Interviewer: The target is an HTH hxlR-type domain-containing protein, with this sequence: MLPVHEVLAQISGKWTILVVQVLSAGPRRFSEIKRHIDGVSQKMLTATLRDLEKDGFVSRKVTPSIPPRVDYALTEMGQELQEPLRVIGNWAHANRHRVEEARERFAEREEEAKRLAW

The starting minibinder is: PSPAELRRMAEGYNEEDLPLLGAAADYLVRARRRVRRMFRSGRISRRTYEEMSGQIDRDLSTVRAEIEIVKAAS

In silico complex, binder last:
Amino acid sequence: MLPVHEVLAQISGKWTILVVQVLSAGPRRFSEIKRHIDGVSQKMLTATLRDLEKDGFVSRKVTPSIPPRVDYALTEMGQELQEPLRVIGNWAHANRHRVEEARERFAEREEEAKRLAW
Amino acid sequence: PSPAELRRMAEGYNEEDLPLLGAAADYLVRARRRVRRMFRSGRISRRTYEEMSGQIDRDLSTVRAEIEIVKAAS
């Protein structure tokens, strides 16, 4: 039985979320996906798409034209991910500054504790 | 082509696509031979020959570049 936490980890990846967002608008070629995602390398995008295909979230269609054409699309299961990822992504976007502030306060407490011990 | 041009030409082909890319290249080589024979036999004009052979050469260059990109990524 595949553990739930492994599924959650896979669908929460940085590049996974962005790929699902790009494909939510319809099928795309590799270069089109890469162009829409700032900072993703060809190697990382290839690995992300392969993982999504293995897990059944993305389909890869090869048309044997000359040269061959490859298109990626969300499967029905992949389309179901759009809403949960959107909700979590929106929360993260709206609240990332709160996390940053909490991390800063924690770091300040850690530094003060070190100074007082020595 | 420059490394940047090769990366732009990479359209998501994998090592599993190499047989299909190879078949496309083989088809284009045979098509180039067929077009030249048609021209030599008078079945197509010089203008048509130049247009068809030019497109075939561009497509062949593209397919061969993609094969090299995939092999380099393996």

Designer: Every structure and outcome discussed here is a computed prediction, not an experimental measurement.

Interviewer: Is the binder with Asn14Asp predicted to be better, worse or the same as the start?

Designer: Worse. Position 14 lies in a binder loop, but neither version can be placed reliably on the target, so contacts cannot explain the drop. The start remains the reference, the design to beat.

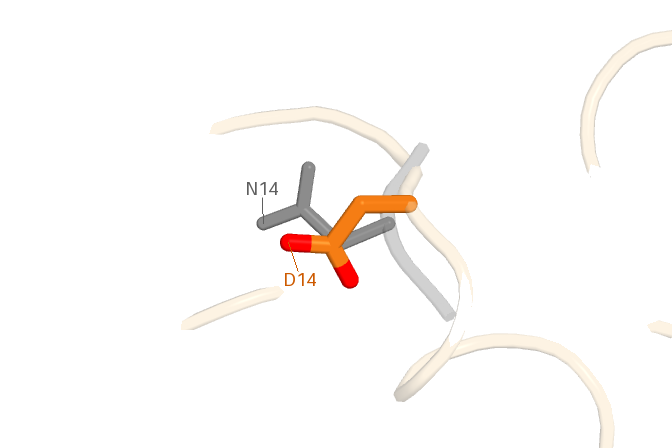
Asn14Asp, with the old side chain gray and the new one orange; target residues, blue in close-ups, are too distant to appear here. These views use one predicted model apiece and draw its polar contacts as dashes; the text goes by what most predictions agree on, which may be fewer bonds.

Interviewer: What happens to predicted binding when the binder carries Gly12Asp?

Designer: It improves, and a well-defined pose appears. Where the first helix had only glycine, Asp12 lies against target Arg29, forms a salt bridge with it, and hydrogen bonds to the side chain and backbone of target Ser31. The carboxylate plausibly anchors the binder at this polar patch. This candidate becomes the reference.

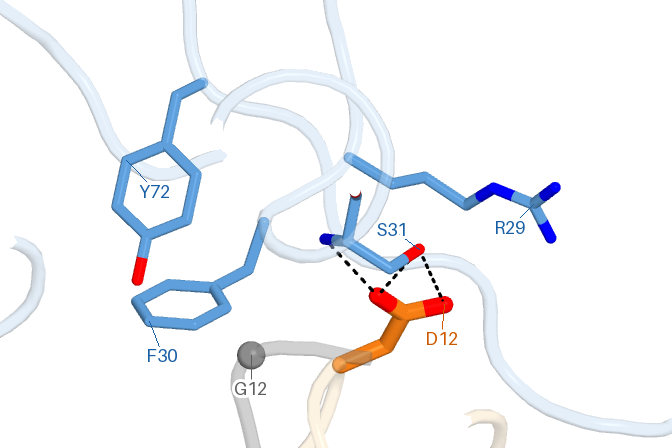
Gly12Asp beside target Arg29, Phe30, Ser31 and Tyr72.

Interviewer: Would Leu28Arg be expected to compromise the binder's hold?

Designer: Unlikely; the predicted hold stays about the same. Leu28, in the binder's second helix, rests against target Ile66, whereas arginine only grazes target Ile66 and Pro67. That packing seems dispensable, but the swap brings no advantage, so leucine stays.

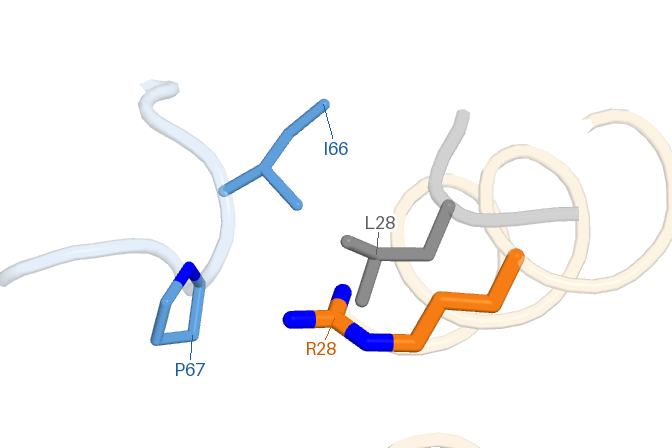
Leu28Arg near target Ile66 and Pro67.

Interviewer: Does Tyr27Trp gain or lose computed affinity?

Designer: Neither; computed affinity is roughly conserved. Either ring reaches from the second helix to target Ile66, so the larger one finds no new partner. Binder Glu11 picks up contact with target Gln42 without evident benefit, and the reference keeps tyrosine.

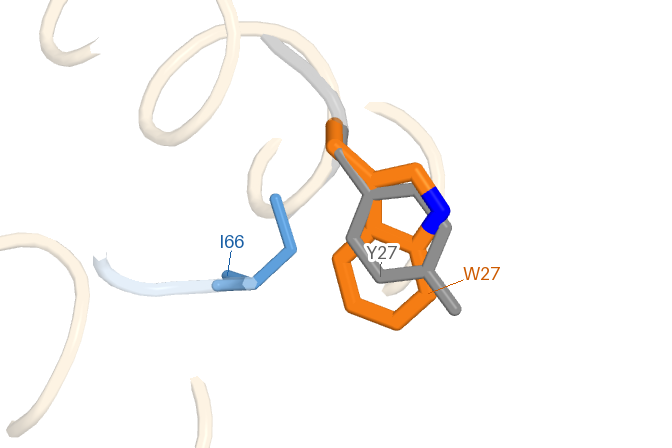
Tyr27Trp alongside target Ile66.

Interviewer: How does Ala24Met compare with the reference?

Designer: It is predicted to be worse. Ala24, also in the binder's second helix, sits against target Ile66, and with methionine the binder no longer has a dependable pose. There may be too little room for a long side chain so near the target loop. Alanine stays.

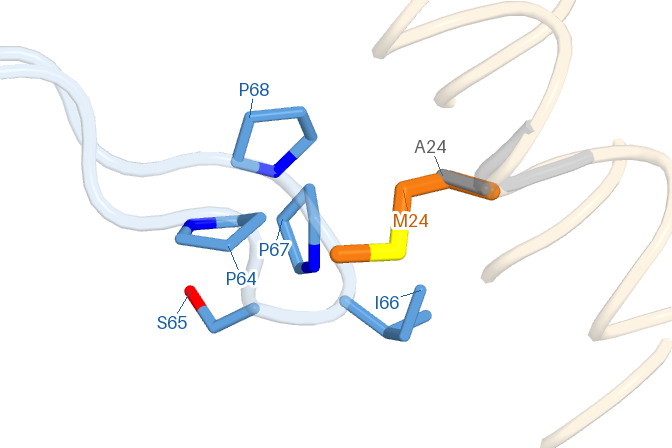
Ala24Met with target Pro64, Ser65, Ile66, Pro67 and Pro68.

Interviewer: What happens when the binder carries Glu16Phe?

Designer: Predicted binding improves. Glu16, in the binder's second helix, has no consistent partner, while phenylalanine lies against Thr46 and Arg50 on a target helix. The pose also shifts: binder Asn14 now meets target Phe30 and Thr46 and hydrogen bonds to target Tyr72. In exchange, binder Glu11 loses a salt bridge to target Lys34, binder Asp12 its bond to the backbone of target Ser31, and binder Ala24 its contact with target Ile66. The gain could reflect the new seating as much as the ring itself. The reference is now Gly12Asp+Glu16Phe.

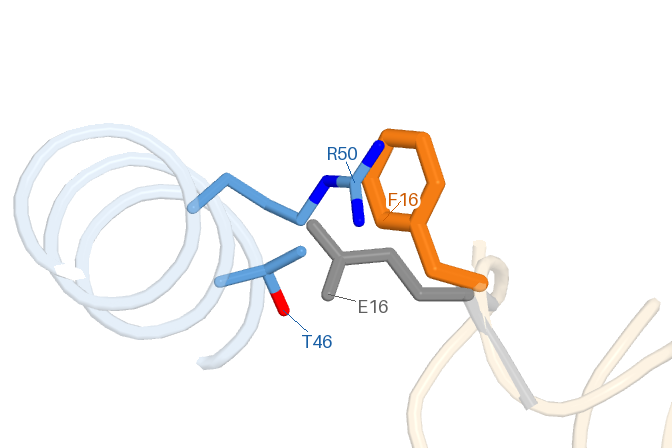
Glu16Phe with target Thr46 and Arg50.

Interviewer: Would Asp12Ser loosen the modelled hold?

Designer: Yes, the predicted loss is large. Serine gives up the salt bridge and packing with target Arg29 and the hydrogen bond to target Ser31, and merely brushes target Phe30 and Ser31. New contacts from binder Tyr13, Tyr27 and Val63 do not compensate. Since aspartate outdoes both glycine and serine, its charge and reach probably matter, and it stays.

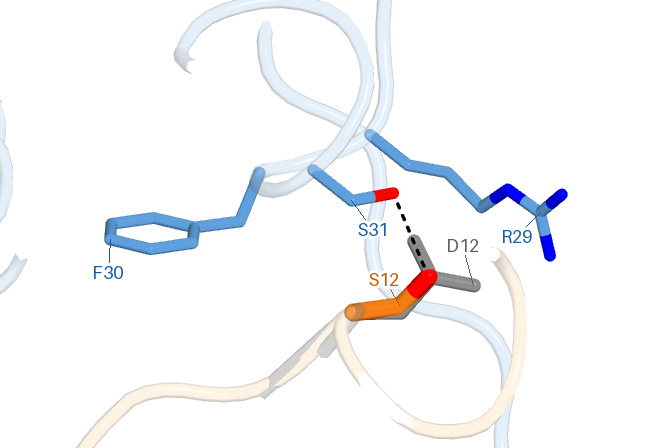
Asp12Ser near target Arg29, Phe30 and Ser31.

Interviewer: After Asn14Trp, does predicted binding go down?

Designer: Yes, a long way. The binder's asparagine fits against target Phe30 and Thr46 while hydrogen bonding to target Tyr72. With tryptophan, no trustworthy pose emerges, which suggests that the site cannot accommodate such a bulky ring. The swap is dropped.

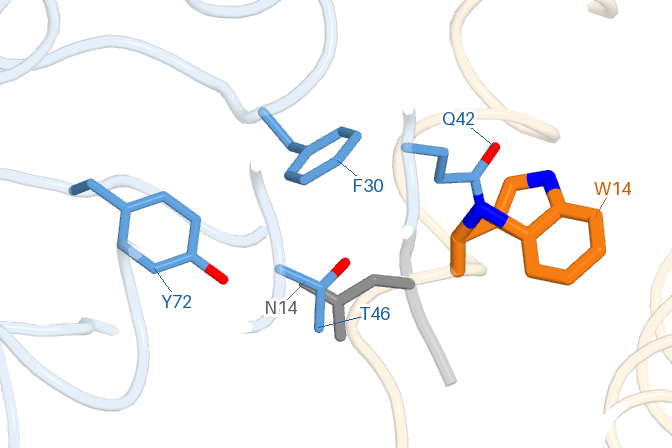
Asn14Trp with target Phe30, Gln42, Thr46 and Tyr72.

Interviewer: Is Glu11Lys expected to gain or lose affinity?

Designer: It loses predicted affinity. Both side chains, on the first helix, only skim target Phe30 and Ser31, so direct contacts do not explain it. A positive charge may be unwelcome near target Arg29 and Lys34, though that is an inference. Glutamate stays.

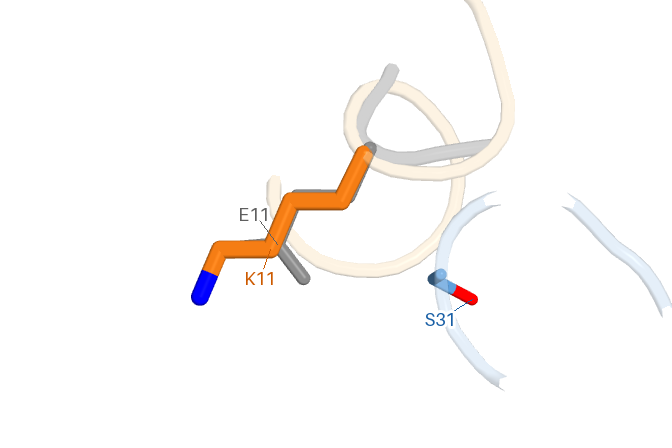
Glu11Lys near target Ser31.

Interviewer: Is Phe16Asp better, worse or the same as the reference?

Designer: About the same in the predictions. The ring's packing against target Thr46 and Arg50 gives way to a salt bridge with that arginine, and binder Glu15 pairs with it too. Charge pairing can apparently stand in for packing. Charge alone seems insufficient, though, since glutamate here fares worse than phenylalanine; perhaps the shorter aspartate positions its carboxylate more suitably. The reference keeps Phe16.

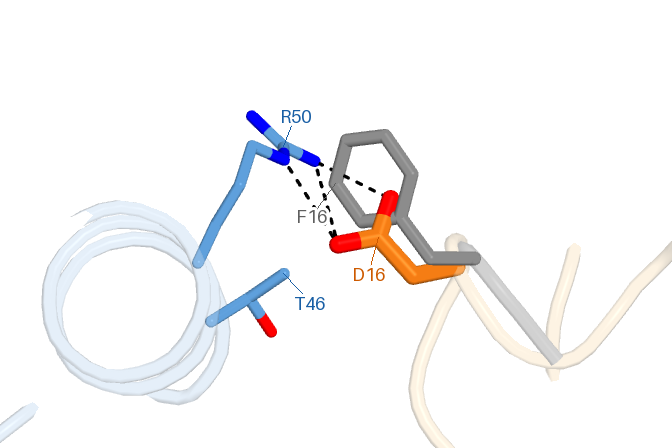
Phe16Asp beside target Thr46 and Arg50.

Interviewer: What does Asp17Glu do to modelled binding?

Designer: It deteriorates sharply. Asp17, in the binder's second helix, forms a salt bridge with Arg60 on a target strand. Glutamate keeps the charge and adds just one methylene group, yet the binder's placement becomes uncertain. The pairing seems to depend on precise geometry, so even a conservative swap can be costly. Aspartate stays.

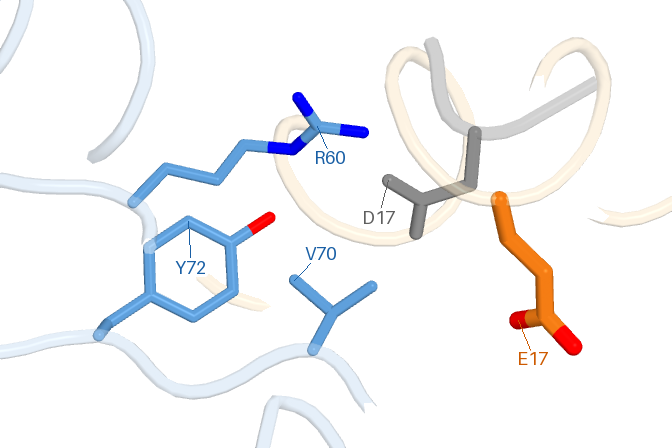
Asp17Glu with target Arg60, Val70 and Tyr72.

Interviewer: Would Asn14Thr be expected to weaken the hold?

Designer: Unlikely; the predicted hold is about level. Threonine still nestles against target Phe30 and Thr46 but lacks the hydrogen bond to target Tyr72. Meanwhile, binder Asp12 regains its bond to the backbone of target Ser31, and binder Tyr27 and Val63 meet target Ile66 and Pro67, respectively. Either these offset the lost bond or it contributes little. Given the aspartate and tryptophan results, compact and neutral seems to suit this position. Asparagine is retained.

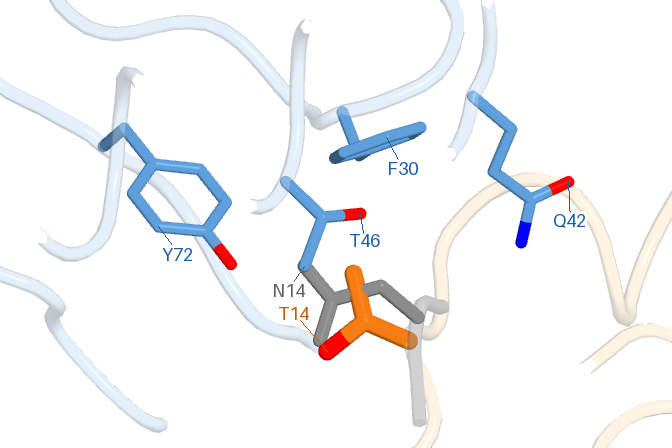
Asn14Thr with target Phe30, Gln42, Thr46 and Tyr72.

Interviewer: Does computed binding fall after Val63Glu?

Designer: No, it stays roughly level. Valine, in the binder's third helix, makes only glancing contact with target Ile66 and Pro67. Glutamate settles against that proline, but binder Glu66 loses its own contact with it. That looks like an even trade, and the reference is unchanged.

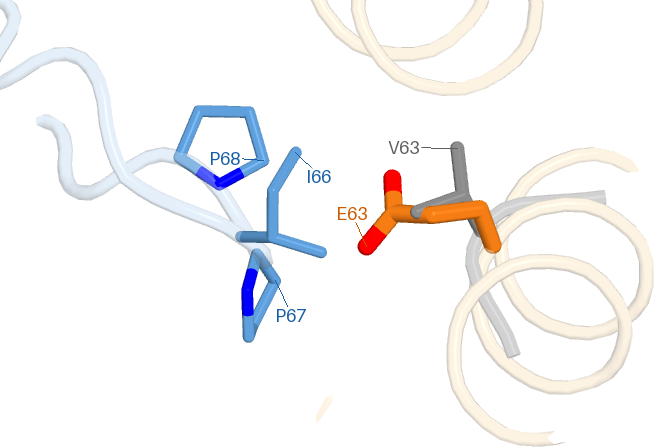
Val63Glu near target Ile66, Pro67 and Pro68.

Interviewer: Does the Leu20Lys candidate gain or lose predicted affinity?

Designer: It loses a great deal. Leu20 extends from the binder's second helix onto target Val62 and Pro68, and with lysine there is no convincing pose. Burying a charge against that nonpolar surface would mean shedding water with little in return, which may explain the loss. Leucine stays.

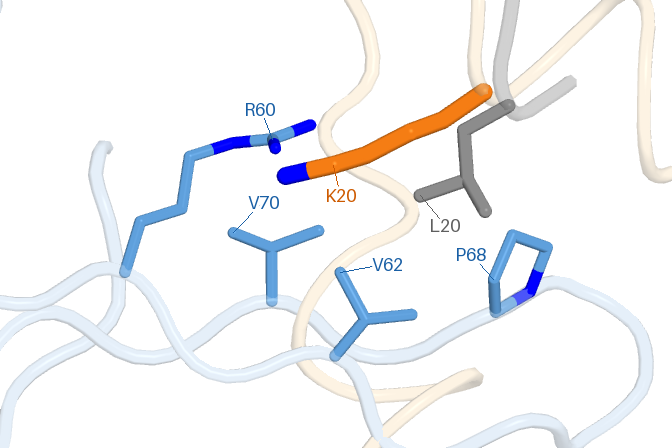
Leu20Lys with target Arg60, Val62, Pro68 and Val70.

Interviewer: Is Glu66Ile on the binder better, worse or the same?

Designer: Better, by prediction. Both side chains reach from the third helix to target Pro67, but nonpolar isoleucine is probably a more natural partner for the proline ring. Neighbouring contacts grow too: binder Met9 and Val63 now rest on target Pro67, and binder Ala24 on target Pro68. The swap joins the reference.

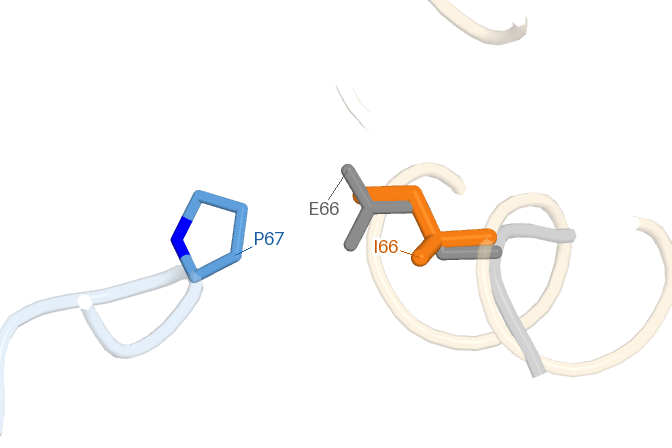
Binder Glu66Ile beside target Pro67.

Interviewer: What happens with Tyr27His?

Designer: Predicted binding stays about level. In this reference, binder Tyr27 hardly reaches target Ile66, and the same is true of histidine. Together with the tryptophan result, that suggests a peripheral position where ring size matters little. Tyrosine stays.

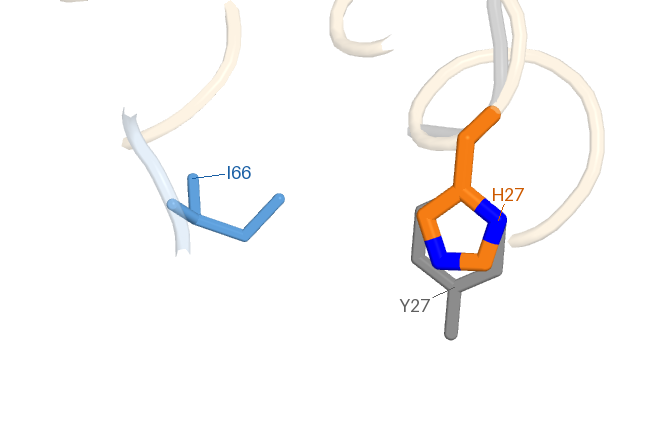
Tyr27His near target Ile66.

Interviewer: Would Glu11Asp compromise the modelled hold?

Designer: Unlikely; it is expected to stay much the same. Binder Glu11 makes a backbone-to-backbone hydrogen bond with target Ser31, while aspartate only brushes target Phe30 and Ser31. That bond appears expendable. Unlike lysine, aspartate preserves the negative charge, which may be why it is tolerated. The reference keeps glutamate.

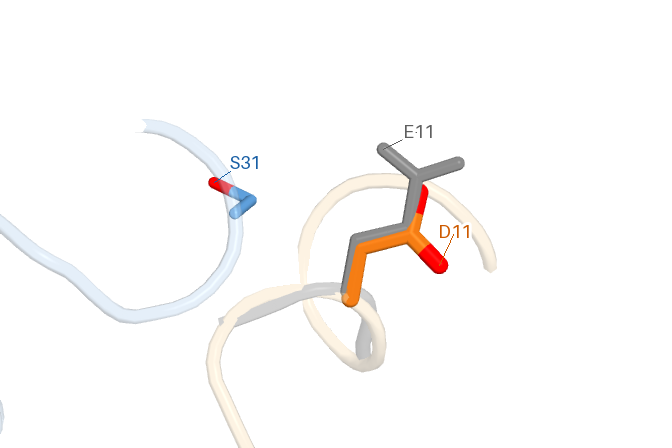
Glu11Asp near target Ser31.

Interviewer: After Asp59Glu, does predicted binding go down?

Designer: No, it holds about steady. Either acid lies against target Ile66 from the binder's third helix. With no salt bridge to keep aligned, extra length is presumably easier to absorb than at binder position 17. The swap is not carried forward.

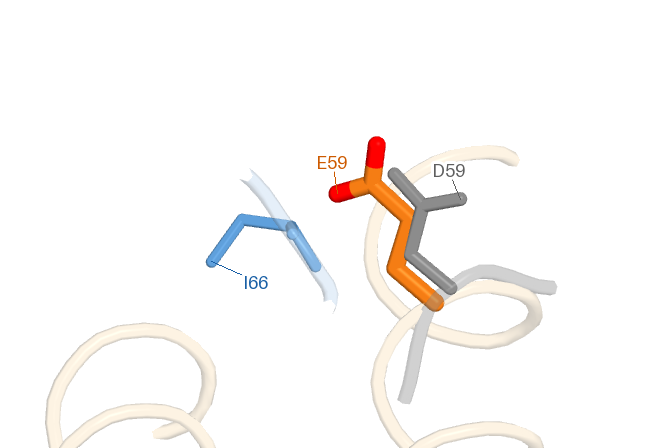
Asp59Glu alongside target Ile66.

Interviewer: Which candidate is best overall?

Designer: Gly12Asp+Glu16Phe+Glu66Ile, which is predicted to bind far better than the start and has a confidently modelled interface. Its sequence is: PSPAELRRMAEDYNEFDLPLLGAAADYLVRARRRVRRMFRSGRISRRTYEEMSGQIDRDLSTVRAIIEIVKAAS

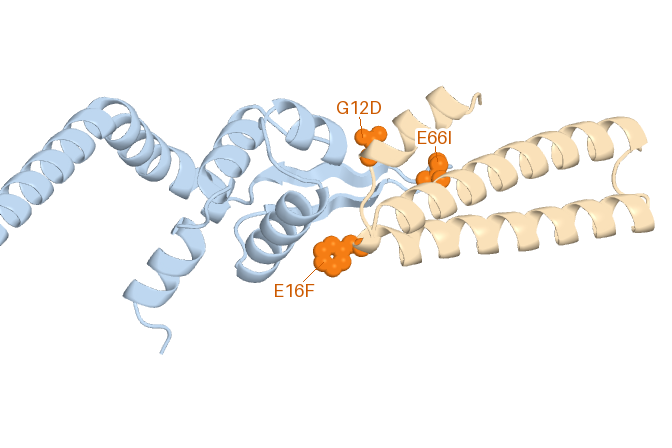
The whole final complex, with the target pale blue, the binder pale orange and the side chains from Gly12Asp+Glu16Phe+Glu66Ile as orange spheres.

Interviewer: So what does this target want from a binder?

Designer: The predictions favor precisely placed acids facing its arginines: binder Asp12 at target Arg29 and Ser31, and binder Asp17 at target Arg60. Between them, binder position 14 suits a compact neutral residue, asparagine or threonine, against target Phe30 and Thr46. Binder position 16 can engage target Arg50 through either phenylalanine packing or an aspartate salt bridge.

They also favor nonpolar cover for target Val62, Pro67 and Pro68, supplied by the binder's Leu20, a small Ala24 and its own Ile66. Binder positions 27, 28, 59 and 63 accept the swaps tried with little predicted effect. On the binder, the predictions argue against removing the acid at 12, lengthening the one at 17, adding bulk at 14 or 24, and placing aspartate at 14 or lysine at 11 or 20.